The starting design is a 91-residue minibinder that lays two helices against a fungal cytochrome b5. Structures and changes in binding are all computed predictions, not measurements.

Target sequence: MTSPRHFTPAEIARHSTSSDLWIIIDGDVYDLSTFTAEHPGGPKVLLGVAGKDATKMFHKFHRDSVLRRYRERFWVGTVEWGEEGRRKSRGRFSFRALLKR

Starting binder sequence: GLSEEEREELEEELEEVEEDHGILVLFYGMALFDRREVEAELREAEEEGDEEAVEEAREEREEVLGEMQAQVAYLELMIEVIEELEEELAQ

Here is the predicted structure of the unmutated complex.
């Protein structure tokens, strides 16, 4: 309905409460606030992921068709990547490496 | 014993797995809503006798169920990894 919005990572990080929860997938921002109260694990379990980049986990389990459905329902805009987007943590745990032991 | 460097590496690994675990818990909860909606769409299509809509809803249902099965398996593995990391860090 309104024009697409662009958000900096700092702006997105402010949406990190049980009633105001956003996440990032593929540079798109999704407002999942309506799910926090109804999520089977309760709103507290989700506070740790508010504002986080869920791209890796999303693509591990979902096809593009799921993303299109989520876009229609929850999308609020895109991430305005600056140098922060390129400074994401590196050397993080490789789930696959641990499984291969 | 763990060296100081080994402890720091394990703590970083635990933090990463815990973050990923939380994200997947979120997605699993969303998948439960998706399953419920797709099953309702399937029932509607069946009542209307719309065979093309029935086939589409069945395919979507199978896709959601497959995703949920993969998510559950991975959540179980993450819990084992978290427990192993916590045990290592306790000593």
């Amino acid at each position: 309905m309104t024009s697409p919005r662009h958000f900096t990572p700092a702006e997105i990080a402010r949406h990190s409460t049980s009633s105001d929860l956003w996440i990032i997938i593929d540079g798109d921002v999704y407002d999942l606030s309506t799910f926090t109260a109804e999520h089977p694990g309760g709103p507290k379990v989700l506070l740790g992921v508010a504002g986080k980049d869920a791209t890796k986990m999303f693509h591990k389990f979902h096809r593009d068709s799921v993303l299109r459905r989520y876009r229609e329902r929850f999308w609020v805009g895109t991430v305005e990547w600056g140098e922060e987007g390129r400074r994401k943590s590196r050397g993080r745990f490789s789930f696959r490496a641990l499984l291969k032991r | 014993g763990l060296s100081e460097e080994e402890r720091e590496e394990l703590e970083e690994e635990l933090e990463e797995v815990e973050e990923d675990h939380g994200i997947l818990v979120l997605f699993y909860g969303m998948a439960l809503f998706d399953r419920r909606e797709v099953e309702a769409e399937l029932r509607e299509a069946e009542e209307e006798g719309d065979e093309e809509a029935v086939e589409e809803a069945r395919e979507e249902r199978e896709e959601v169920l497959g995703e949920m099965q993969a998510q559950v398996a991975y959540l179980e593995l993450m819990i084992e990894v978290i427990e192993e990391l916590e045990e290592e860090l306790a000593q």

On the binder's first helix, Ile23, Leu26, Phe27 and Met30 meet a hydrophobic surface that includes the target's Leu32, Phe35, Val49 and Met57, while Asp34 pairs with the target's Arg69. On the second helix, Gln71 and Tyr74 lie against the target's Phe61. Substitutions are always in the binder.

Following glutamate 13 to aspartate, tyrosine 74 to phenylalanine and methionine 78 to glutamine, the mutant is predicted to bind about as strongly as before. Phe74 keeps the tyrosine's contacts, suggesting that the hydroxyl adds little in this pose. Gln78 loses the target's Met57, while Asp13 gains a salt bridge to the target's Arg90. The starting design is kept.

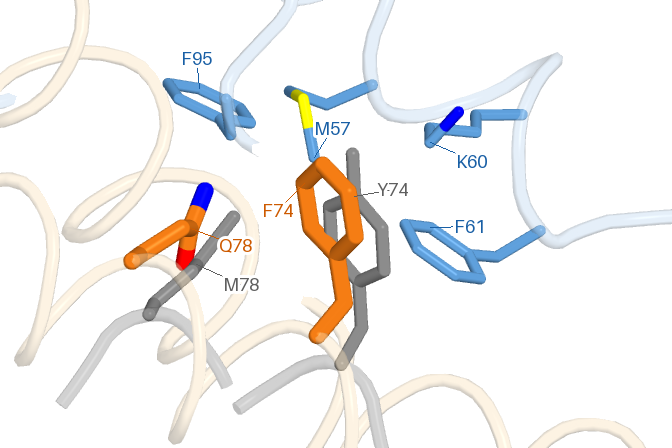
Tyrosine 74 to phenylalanine and methionine 78 to glutamine, with old side chains in gray, new ones in orange and the target's Met57, Lys60, Phe61 and Phe95 in blue. Here and below, any dashes link polar atoms that lie close in one sampled model; the description keeps to bonds found in a majority of the models.

With glutamate 16 to leucine and aspartate 34 to tyrosine, the binder is expected to hold about as tightly as the starting design. Position 16 moves from the target's Arg92 to its Arg90. Tyr34 rests against the target's Arg69 but gives up the salt bridge and the hydrogen bond to its Tyr70, a loss apparently tolerated here. Neither substitution is retained.

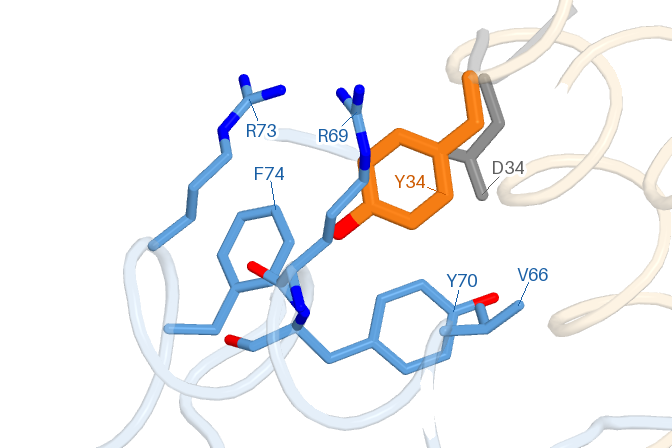
Aspartate 34 to tyrosine, beside the target's Arg69, Tyr70 and Arg73.

If glutamate 67 to glycine and valine 81 to alanine are applied, predicted binding stays about flat. Gly67 no longer reaches the target's His62, and Ala81 keeps the target's Phe95 but loses its Phe93 and Leu98. The original side chains probably contribute little, though a new salt bridge from the binder's Glu12 to the target's Arg90 may compensate. The starting design remains the best so far.

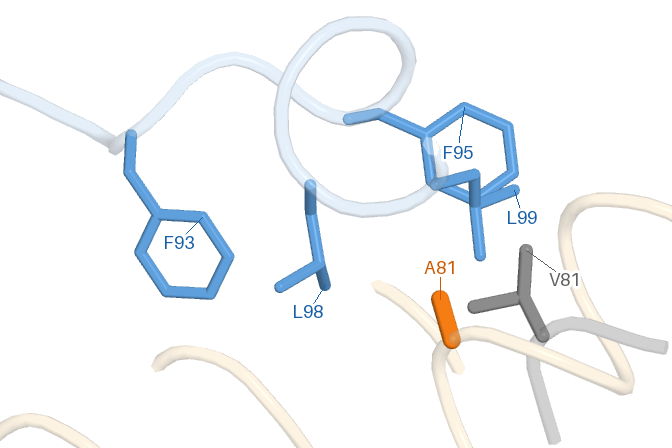
Valine 81 to alanine, near the target's Phe93, Phe95 and Leu98.

Following leucine 26 to phenylalanine and alanine 31 to leucine, the mutant is predicted to bind more weakly. Leu26 had nestled against the target's Ile23, Leu32 and Leu46, and Ala31 only grazed its Tyr70. The mutant cannot be placed reliably, so its contacts are unknown. Crowding by either larger side chain is plausible, and both are dropped.

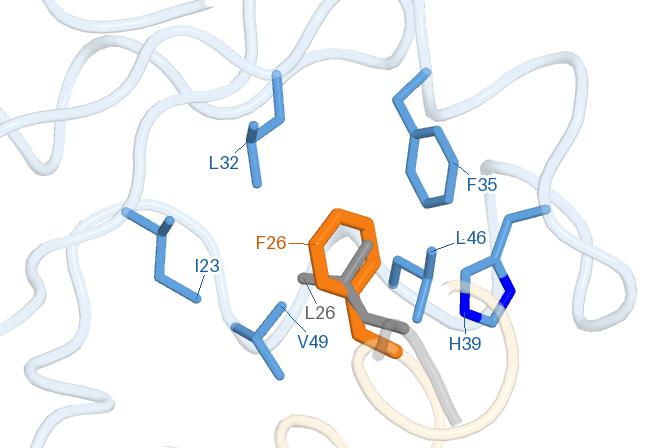
Leucine 26 to phenylalanine, among the target's Ile23, Leu32, Phe35 and Leu46.

With glutamate 19 to valine and phenylalanine 33 to isoleucine, the binder is expected to hold more tightly. Val19 still leans on the target's Lys52, whose long hydrocarbon stem can suit a nonpolar neighbor. Ile33 stays on the target's Phe35 and exchanges its Glu38 for Pro40. The binder's Leu26 also gains a backbone hydrogen bond to the target's His39. Either substitution could be responsible, and this becomes the best design so far.

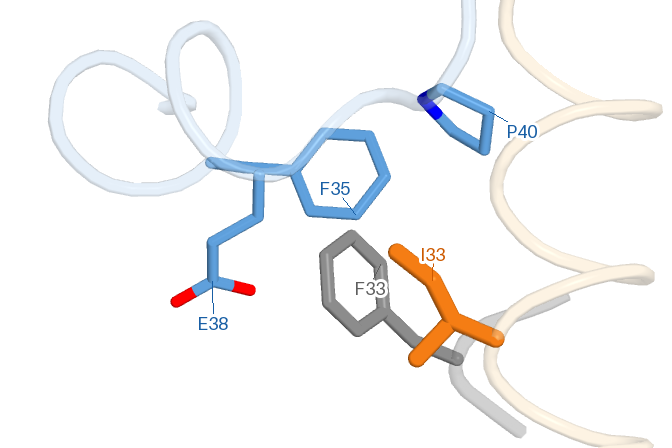
Phenylalanine 33 to isoleucine, with the target's Phe35, Glu38 and Pro40.

If leucine 26 to isoleucine, glutamate 63 to histidine and glutamate 67 to tyrosine are applied, predicted binding goes up. The pose shifts, and Ile26 sits against the target's Phe35, His39 and Val49. Both glutamates had paired with the target's Arg63. Now His63 hydrogen-bonds to that residue's backbone, and Tyr67 spreads over the target's Phe61, His62 and Val66. The added ring packing may outweigh the lost salt bridges, though no substitution is isolated. All three carry forward.

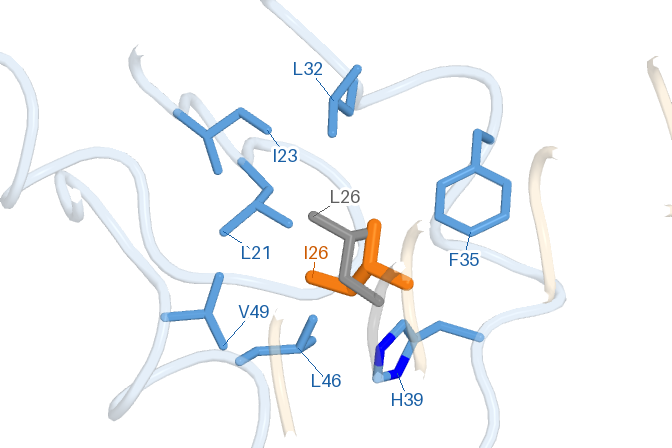
Leucine 26 to isoleucine, surrounded by the target's Leu32, Phe35, His39 and Val49.

Following glutamate 16 to aspartate, aspartate 34 to leucine and valine 81 to arginine, the mutant is predicted to bind much more weakly. Neither Asp16 nor Arg81 makes a lasting contact. Leu34 touches the target's Val66 and Arg69 but cannot form the aspartate's bonds to its Arg69 and Tyr70. That is the clearest loss, although tyrosine was tolerated there earlier, so its cost may depend on the pose or the replacement. The mutant is set aside.

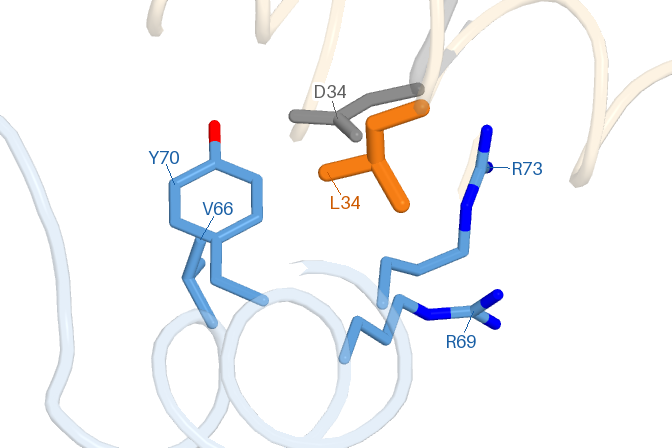
Aspartate 34 to leucine, beside the target's Val66, Arg69 and Tyr70.

With glutamate 12 to aspartate, isoleucine 23 to methionine and valine 64 to leucine, the binder is expected to hold far less tightly. No dependable pose emerges. Glu12 and Val64 had little or no contact, whereas Ile23 fitted against the target's Val49, Ala54 and Met57. That spot may need a compact, branched hydrophobic side chain rather than a long, flexible one. None of these is kept.

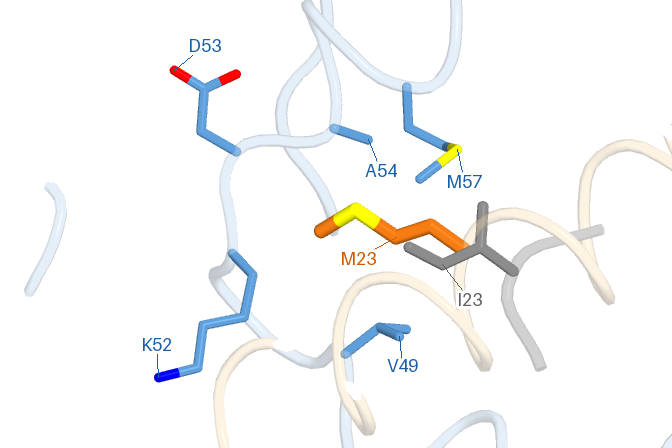
Isoleucine 23 to methionine, near the target's Val49, Ala54 and Met57.

If valine 19 to glutamate, methionine 30 to leucine and histidine 63 to isoleucine are applied, predicted binding goes down. Glu19 only brushes the target's Lys52, and Ile63 loses hold of the target's Arg63. Leu30 touches the same target residues as the methionine, so the visible losses lie at positions 19 and 63, though a poorer fit at 30 remains possible. The best design so far is unchanged.

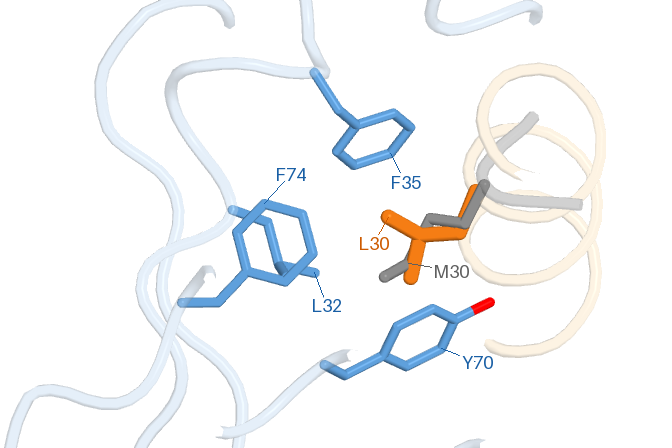
Methionine 30 to leucine, against the target's Leu32, Phe35, Tyr70 and Phe74.

Following glutamate 12 to tyrosine, isoleucine 23 to aspartate and methionine 30 to leucine, the mutant is predicted to bind much more weakly. Its placement is too uncertain to read contacts from. Leu30 appeared in the preceding mutant with a milder loss, and Glu12 had no stable contact. Suspicion therefore falls on Asp23, which would put a charge into a hydrophobic spot. These substitutions are discarded.

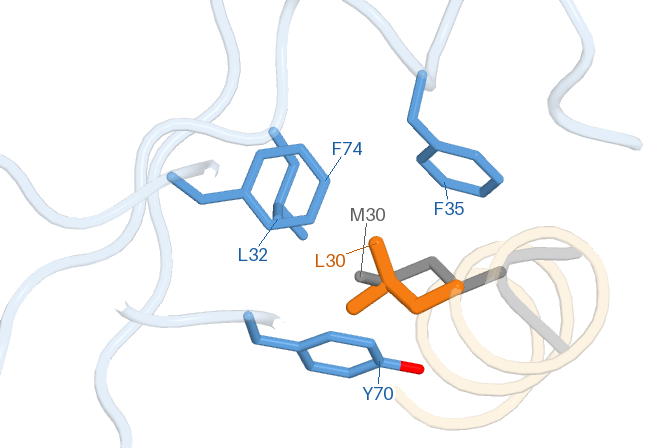
Methionine 30 to leucine, with the mutant laid onto the earlier design's pose by the target's Leu32, Phe35, Tyr70 and Phe74.

With glutamate 5 to methionine and isoleucine 33 to tryptophan, the binder is expected to hold more tightly. Position 5 stays clear of the target. Ile33 touched only the target's Phe35, while Trp33 also reaches its Arg73 and Phe74. The broad indole ring suits both aromatic and arginine neighbors and is the likelier source of the gain. This becomes the best design so far.

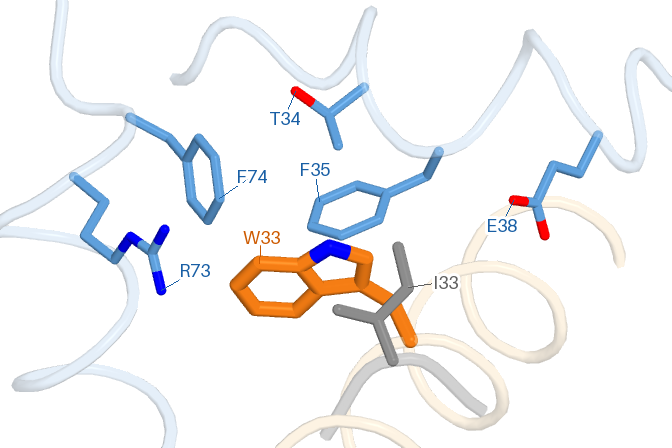
Isoleucine 33 to tryptophan, with the target's Phe35, Arg73 and Phe74.

If glutamate 13 to leucine, glycine 29 to alanine and valine 81 to arginine are applied, predicted binding goes up. Leu13 makes no persistent contact. Ala29 settles on the target's Phe35, which the glycine only skimmed, and alanine also favors a helix. Arg81 keeps the valine's contact with the target's Leu98, reaches its Lys100 and hydrogen-bonds to the backbone of its Ala97. The same arginine found no partner in an earlier mutant, so any benefit seems to depend on context. All three are retained.

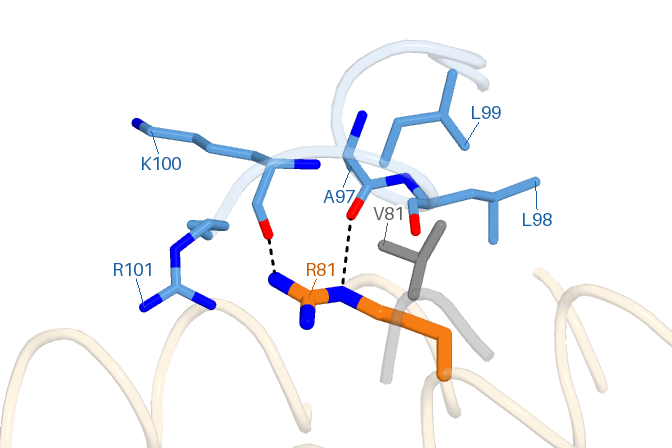
Valine 81 to arginine, along the target's Ala97, Leu98 and Lys100.

Following aspartate 20 to valine and methionine 78 to glutamate, the mutant is predicted to bind more weakly. Val20 keeps the target's Met57 but loses its Phe93, and Glu78 lets go of the target's Leu98. A charge may suit this nonpolar edge less well than methionine or the neutral glutamine tolerated earlier, though the two effects cannot be separated. Neither is kept.

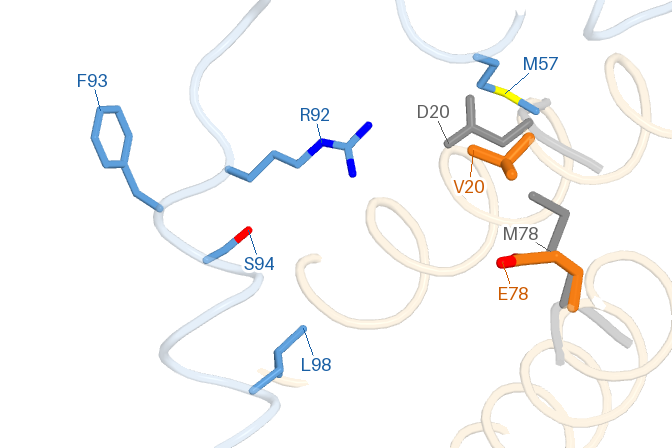
Aspartate 20 to valine and methionine 78 to glutamate, near the target's Met57, Phe93 and Leu98.

With aspartate 34 to serine, tyrosine 74 to aspartate and leucine 77 to methionine, the binder is expected to hold far less tightly. Ser34 loses the bonds to the target's Arg69 and Tyr70. Tyr74 had covered the target's Lys60, Phe61, Phe95 and Leu98 and hydrogen-bonded to the lysine, but Asp74 retains only Phe61. Position 77 has no steady partner either way, so the shortened side chains at 34 and 74 are the probable causes. The mutant is dropped.

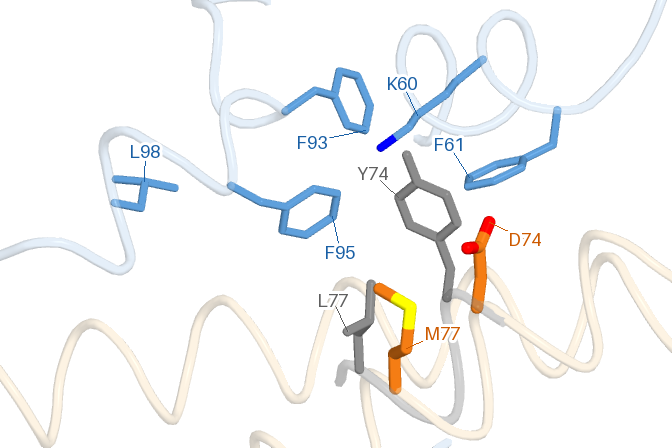
Tyrosine 74 to aspartate and leucine 77 to methionine, with the target's Lys60, Phe61, Phe95 and Leu98.

If valine 19 to glutamate and tyrosine 74 to leucine are applied, predicted binding falls sharply. Glu19 gains a salt bridge to the target's Lys52 but loses its Gly48. Leu74 touches the target's Phe61 and Phe93 while giving up its Lys60, Phe95 and Leu98. Since phenylalanine was tolerated earlier, position 74 seems to need an aromatic ring, although Glu19 may share in the loss. The best design so far stands.

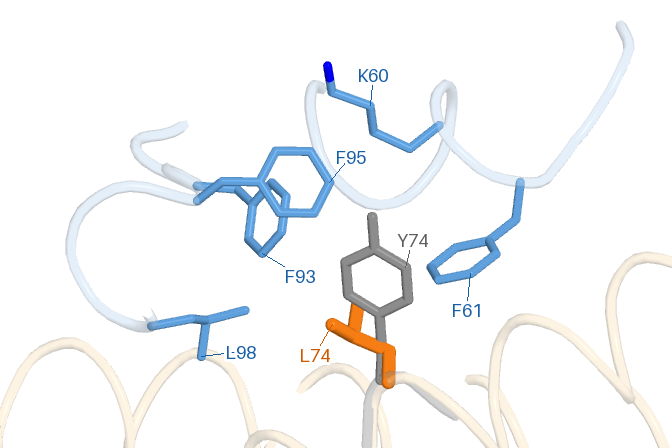
Tyrosine 74 to leucine, among the target's Lys60, Phe61, Phe93 and Phe95.

Following methionine 30 to phenylalanine and alanine 70 to serine, the mutant is predicted to bind much more weakly. Phe30 gains the target's Val66 and Phe74 but loses its Leu32, and the binder's Ile26 slips off the target's Phe35 and Thr36. Ser70 still touches the target's Phe61. A rigid ring may fit worse than methionine, or the hydroxyl may be unwelcome, but the contacts do not explain so large a drop. Neither substitution is retained.

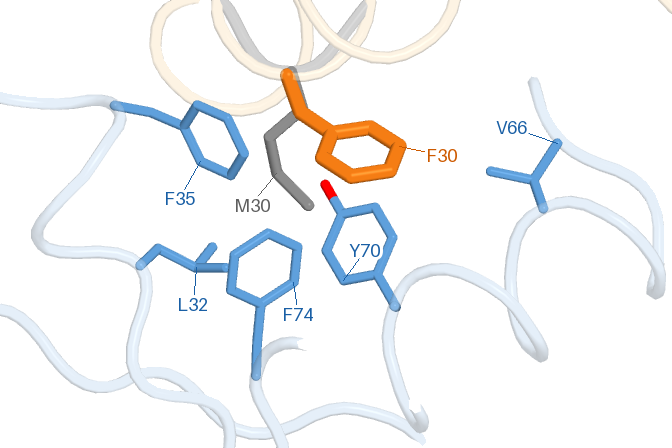
Methionine 30 to phenylalanine, against the target's Leu32, Phe35, Val66, Tyr70 and Phe74.

The best design overall differs from the start by carrying Met5, Leu13, Val19, Ile26, Ala29, Trp33, His63, Tyr67 and Arg81. It has a confidently modelled interface and is predicted to bind far more strongly than the starting design.

Final binder sequence: GLSEMEREELEELLEEVEVDHGILVIFYAMALWDRREVEAELREAEEEGDEEAVEEAREEREHVLGYMQAQVAYLELMIERIEELEEELAQ

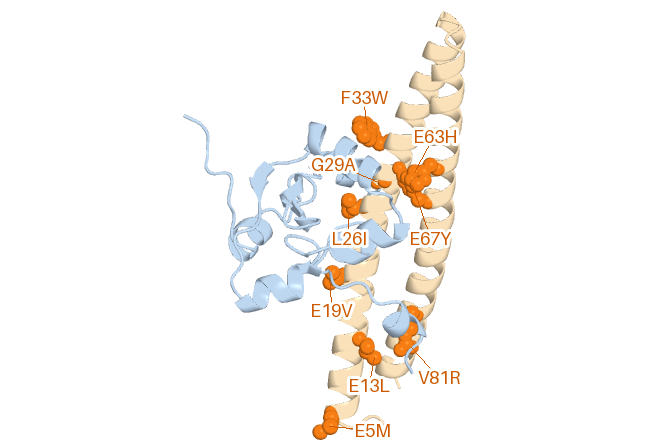
The final complex, with the target in pale blue, the binder in pale orange and side chains that differ from the start as orange spheres.

For this target, the predictions favor a hydrophobic face on the binder's first helix: branched aliphatic side chains at 23 and 26, the unchanged Phe27, and a flexible methionine at 30. Around the target's Phe35 they favor a small alanine at 29 and a broad tryptophan at 33, with Asp34 alongside to pair with the target's Arg69 and Tyr70. Valine is preferred to glutamate at 19. On the second helix they favor aromatic rings at 67 and 74 against the target's Phe61, histidine at 63, an uncharged residue at 78, and arginine at 81 where it can reach the target's backbone.

The predictions disfavor methionine or a charge at 23, phenylalanine at 26 or 30, leucine or serine at 34, and loss of the ring at 74. Every mutant combines substitutions, so each single-position preference is an inference.